The binder covers a largely helical surface of a Burkholderiales ATPase with chaperone activity, where a leucine-rich hydrophobic patch is bordered by charged side chains and a loop. The binder is a nanobody, and both chains are numbered sequentially rather than by an antibody convention. All structures and binding changes described here are computational predictions, not experimental observations.

Target sequence, possibly one domain of the protein: MADSQIDVPPSFVALYLPPGRLKPTLPREALIARHEFCEDLANLLVETARETIFRLGIAEIDVLERCERGLHLGDPPPVSREEGRWVVRRLAELMGWEDPGPLPVGGRTDEAAAGDLPRTPG

Starting nanobody: QVQLQESGGGLVQPGSSLRLSCAASGFNFDRQFMHWVRQAPGKGPEWVSSIIAALGLTNYATSVKGRFSISRDNPSKTLYLQMNSLRPEDSAVYYCARGIAGDLEDLLNDPGYRGQGTQVTVSS

In the starting model, binder F33 in CDR1 and A54, L55 and L57 in CDR2 cover target F37, L41, L44 and L45. In CDR3, I100 rests against target T48, R66 and C67, while R98, D106 and D110 form salt bridges with target E51, R66 and R55, respectively. Framework residues meet the target loop from L73 to P76. Each mutant is built on and compared with the current lead, initially this design.

T58I/L104I leaves predicted binding essentially unchanged. CDR2 position 58 makes no persistent target contact with either side chain. In CDR3, I104 gains packing against target L73, and binder F33 reaches target L41, but these additions bring no evident benefit. Neither mutation is kept.

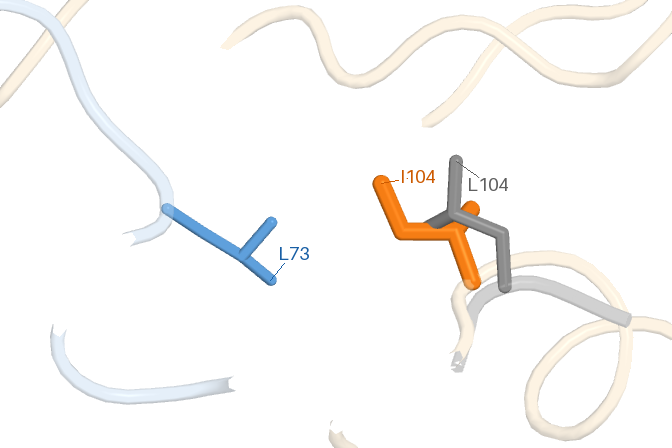
L104I near target L73, with the old side chain gray, the new one orange and target residues blue, as in all close-ups. Dashes in these pictures mark polar contacts in a single prediction; the text goes by what most predictions agree on, which may be fewer bonds.

F33R/G102E is predicted to destabilize the complex severely and is discarded. In the current lead, binder F33 packs against target L45, and the G102 backbone hydrogen-bonds to target R69. The mutant cannot be placed reliably, so its contacts are unknown. Introducing a charge against the leucine patch is plausibly costly, although either mutation could be responsible.

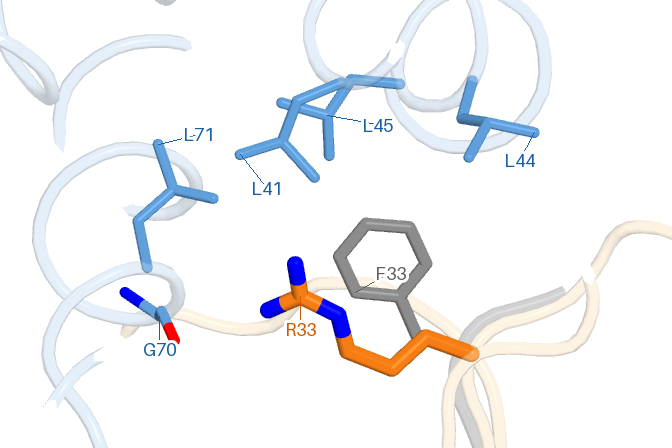
F33R, laid onto the earlier design's pose, among target L41, L44, L45 and L71.

G102F/D106G underperforms in silico and is also dropped. Again, no dependable binding geometry emerges. Glycine at binder position 106 cannot supply the aspartate's packing and salt bridge with target R66, and phenylalanine adds bulk where the binder backbone approached target R69. Both effects may contribute.

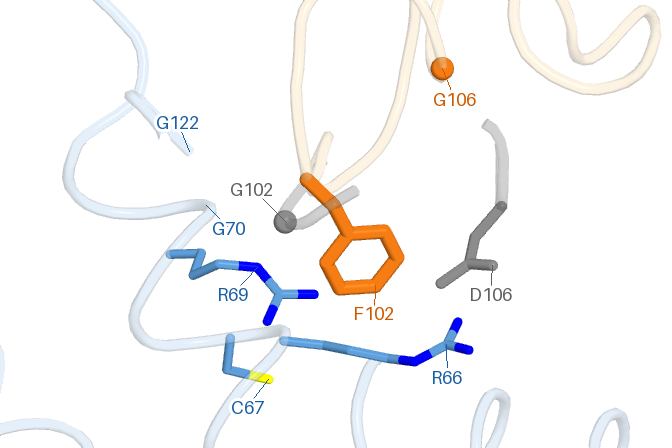
G102F/D106G with target R66, C67, R69 and G70.

D110E is predicted to bind about as well as the current lead. The longer CDR3 carboxylate switches its salt bridge from target R55 to R66. Elsewhere, the binder gains packing against target L41, L45 and L73, while its N59 loses packing against target G74. The exchanges appear to balance, and D110 stays.

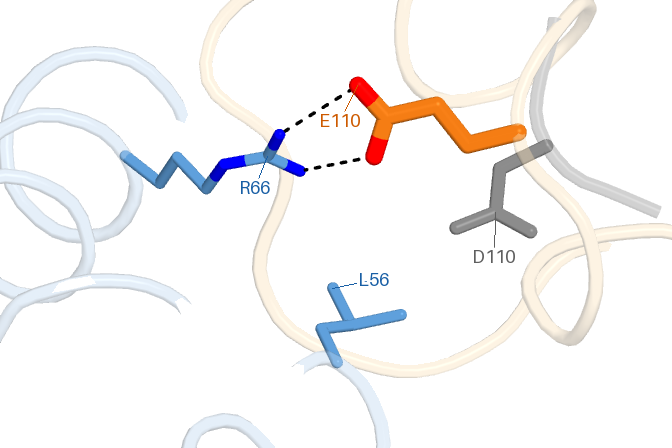
D110E beside target L56 and R66, with the old binder laid onto the new pose.

R31N/A53V/D106E makes no appreciable difference in silico. CDR1 position 31 trades a salt bridge with target E47 for packing against target L44, and CDR2 position 53 still lacks a steady partner. Binder E106 preserves the aspartate's packing and salt bridge with target R66, suggesting that either acid can serve here. Other contacts are both gained and lost, and the mutant is not adopted.

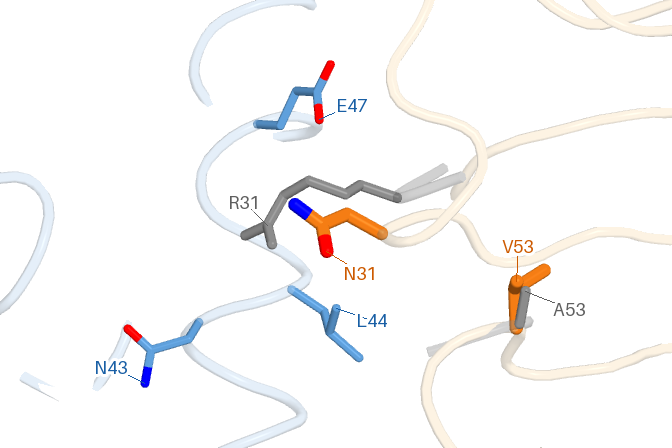
R31N/A53V near target N43, L44 and E47.

With L55V, predicted binding is again comparable. The CDR2 leucine spans target F37, L41 and L44, whereas the shorter valine reaches only F37. Binder D110 meanwhile adds packing against target R55. A smaller hydrophobic residue thus seems tolerated at position 55, but the leucine is retained.

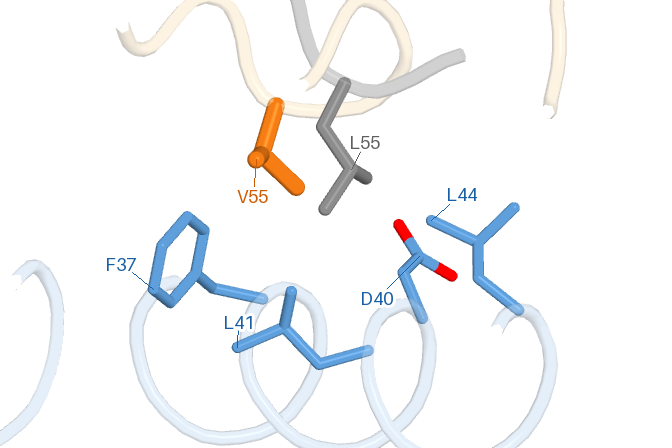
L55V against target F37, D40, L41 and L44.

A101P/D103L/D106E is predicted to bind far better and becomes the current lead. Within CDR3, D103 only grazed target R66 and R69, whereas L103 packs against target I58 and R66. Position 101 moves its contact from target L73 to G70, and E106 keeps the salt bridge with target R66. The backbone hydrogen bond of binder G102 also transfers from target R69 to R66. Leucine suits both an isoleucine neighbour and the aliphatic stem of an arginine, and proline may stiffen the loop in a useful shape. The earlier neutral mutant containing D106E hints that the other two mutations matter more, but none is tested alone.

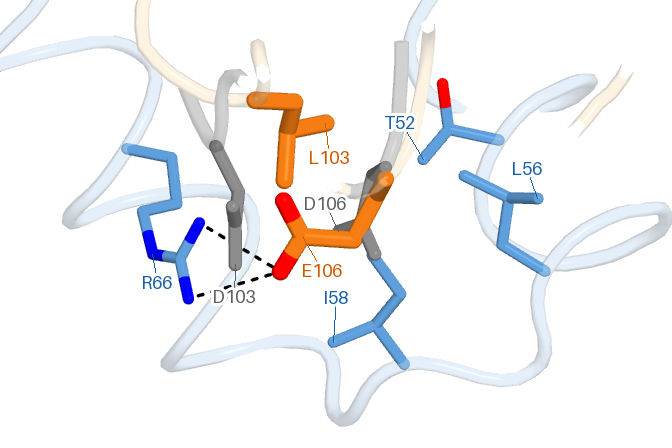
D103L/D106E with target T52, L56, I58 and R66, the old binder laid onto the new pose.

For L55Q/G112E, predicted binding is weaker, and the current lead stands. Binder Q55 keeps contact with target F37 but gives up L41 and L44. In CDR3, E112 packs against target R55, which the glycine scarcely reached, but also brings its negative charge close to target E51. Because L55V shed the same contacts without penalty, glutamine's polarity or repulsion between the glutamates is a likelier cause than lost packing alone.

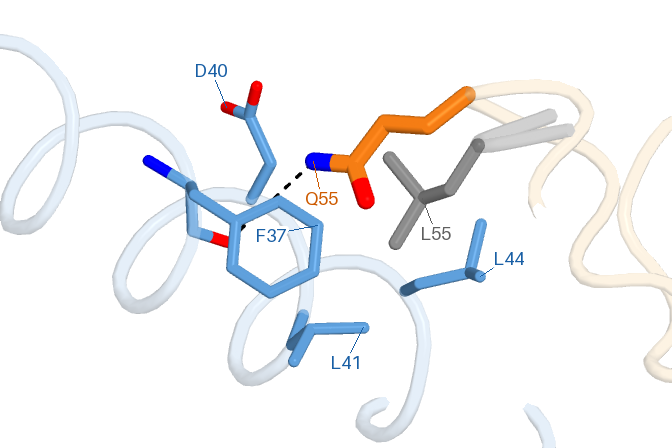
L55Q against target F37, D40, L41 and L44.

F29I/A54K outperforms the current lead in silico and replaces it. CDR1 position 29 has no lasting target contact before or after. In CDR2, K54 only brushes target L44, against which the alanine packed, and binder F33 also loses packing with that leucine. The contacts do not explain the improvement, and neither mutation can be credited separately.

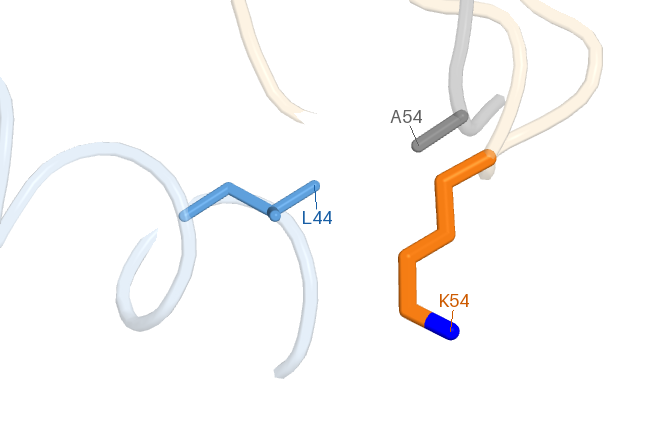
A54K beside target L44.

I52L is predicted to stabilize the complex and is carried forward. Both isomers pack against target L44 from CDR2, and the only other change is that binder I100 loses contact with target T52. The gain belongs to this single mutation, though its basis is uncertain. Moving the side-chain branch away from the backbone may allow a more comfortable fit against the hydrophobic patch.

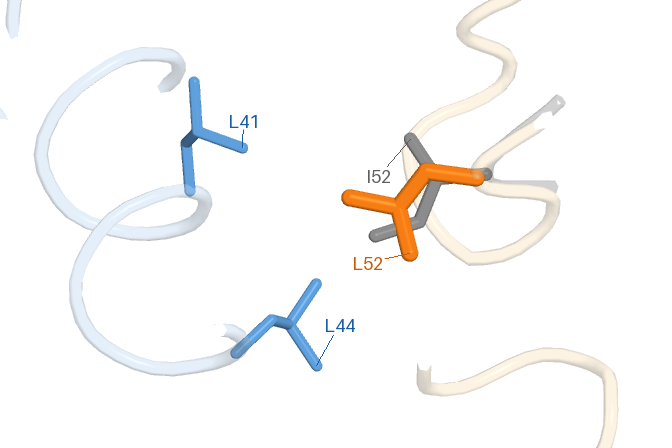
I52L beside target L41 and L44.

F33S/L57I/L104I underperforms by a wide margin in silico and is rejected. In the current lead, binder F33 lies against target L41, L45 and L71, and serine maintains none of these contacts. Binder R31, L52 and K54 also lose their packing with target L44, although A53 gains it. Position 57 moves from target P78 to F37, and I104 merely skims target L73. Loss of the aromatic ring is the most plausible cause, though it is not isolated here.

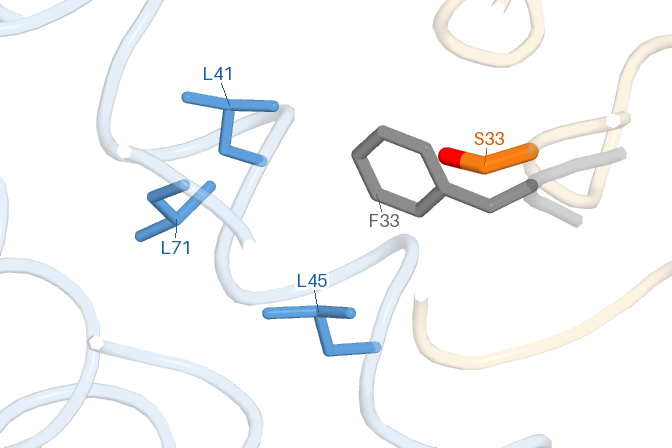
F33S with target L41, L45 and L71.

G99V/L103Y/E106D is predicted to bind much worse and is not kept. CDR3 position 99 touches the target only marginally in either form. Binder Y103 retains packing with target R66 but loses I58, and the shorter D106 loses both target I58 and the R66 salt bridge. The hydrogen bond from binder G102 to that arginine disappears too. Since aspartate formed the bridge in the starting design, the penalty may reflect disruption of the remodelled loop as a whole.

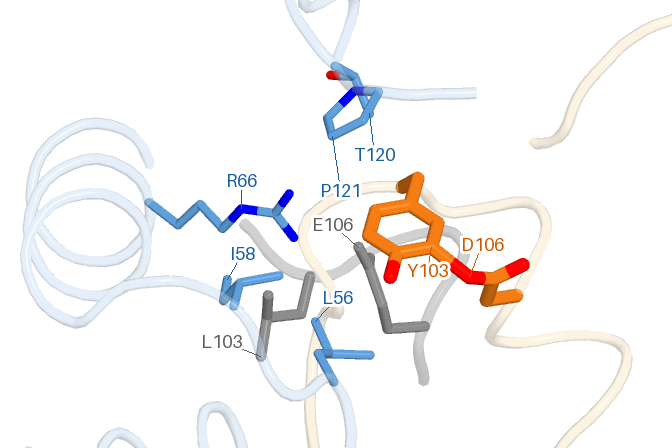
L103Y/E106D near target L56, I58 and R66, with the old binder laid onto the new pose.

F33N alone makes predicted binding far weaker, so the phenylalanine stays. A small polar amide replaces the ring that covered target L41, L45 and L71, and the mutant has no trustworthy placement on the target. Together with the arginine and serine mutants, this points to binder F33 as a hydrophobic anchor.

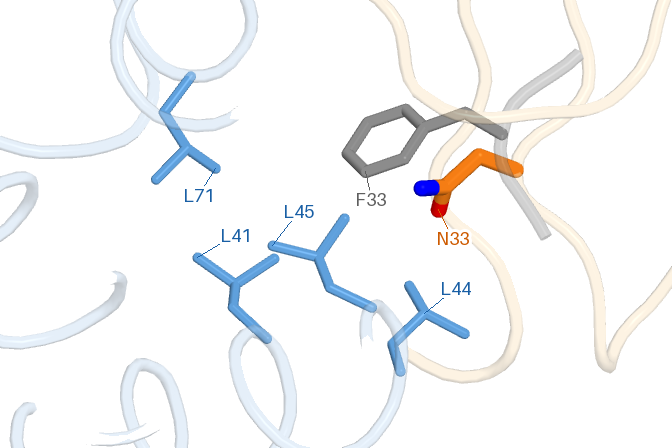
F33N among target L41, L44, L45 and L71.

L52F/G102Y is predicted to destabilize the complex greatly and is set aside. Binder F52 loses the leucine's packing with target L44 and hardly reaches L45. Y102 keeps the backbone hydrogen bond to target R66 and adds packing against target R66, R69 and L117. However, the nanobody shifts, and its F33 leaves target L41, L45 and L71. One or both larger rings probably displace the anchor, at a cost the new contacts do not repay.

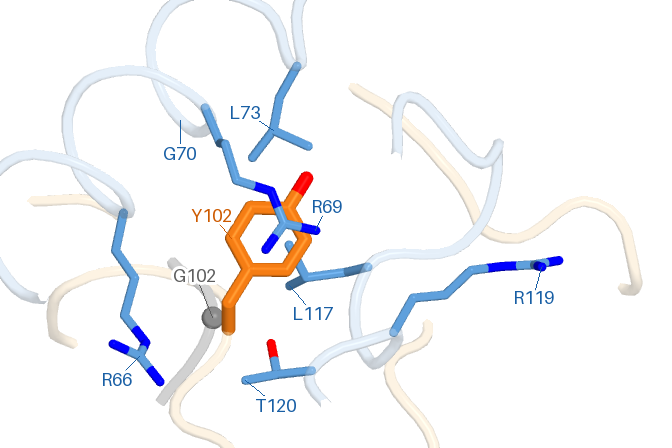
G102Y with target R66, R69, L73 and L117, the old binder laid onto the new pose.

N109R performs on a par with the current lead in silico. Neither side chain at this CDR3 position engages the target consistently, which may be why the added charge matters little. Binder Y113 gains a hydrogen bond to target E51 without clear benefit, and N109 is retained.

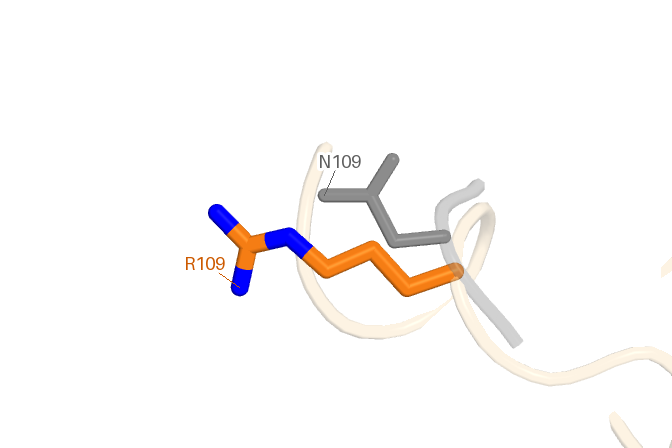
N109R, with no target residue close enough to be drawn.

G112V has little effect on predicted binding and is not adopted. The valine packs against target R55, which the glycine only approached. Binder position 112 therefore seems to have room for a side chain, suggesting that L55Q/G112E suffered from charge or polarity more than from losing the glycine.

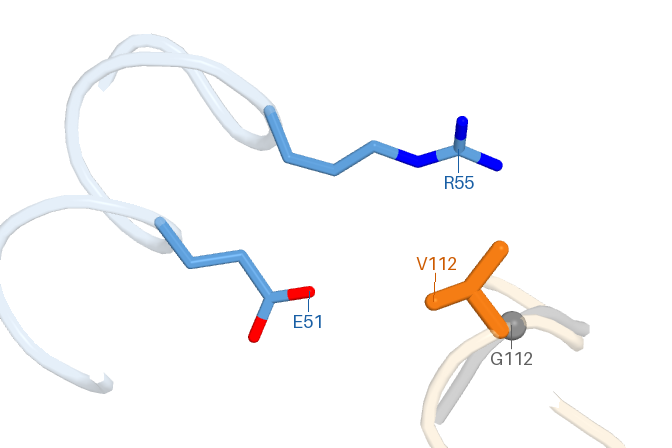
G112V beside target E51 and R55.

The best design overall carries F29I/I52L/A54K/A101P/D103L/D106E. It is predicted to bind far better than the starting nanobody, and its interface is modelled with confidence.

Final nanobody: QVQLQESGGGLVQPGSSLRLSCAASGFNIDRQFMHWVRQAPGKGPEWVSSILAKLGLTNYATSVKGRFSISRDNPSKTLYLQMNSLRPEDSAVYYCARGIPGLLEELLNDPGYRGQGTQVTVSS

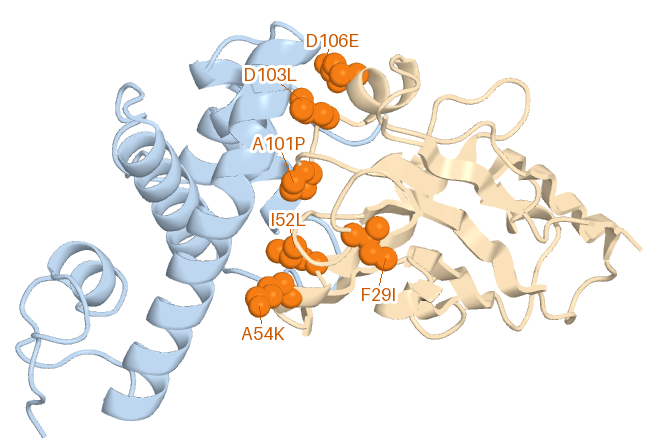
The whole final complex, with the target pale blue, the binder pale orange and side chains that differ from the start as orange spheres.

Against this target, the predictions favor a hydrophobic centre flanked by complementary charges. The clearest preference is for phenylalanine at binder position 33, seated on target L41, L45 and L71. Beside it, leucine is preferred to isoleucine at position 52, against target L44, and position 55 accepts leucine or valine near target F37. I29 and K54 are favored as a pair, for reasons the contacts leave open.

In CDR3, the favored combination places proline at 101 against target C67, G70 and L71, and gathers the G102 backbone, leucine at 103 and glutamate at 106 around target R66, with the latter two also reaching target I58. An acid at 110 pairs with a target arginine. Binder R98, I100 and Y113, along with framework W47, N59 and K65, complete much of the modelled interface, although no mutation tests them.

The predictions argue against polar or charged residues at binder position 33. Less directly, because these mutations came in combinations, they also discourage replacing G102, putting aromatic rings at 52 or 103, removing the acid at 106, and pairing a polar residue at 55 with an acid near target E51. Extra peripheral contacts offer little in themselves, and they are not predicted to compensate for moving F33 off the leucine patch.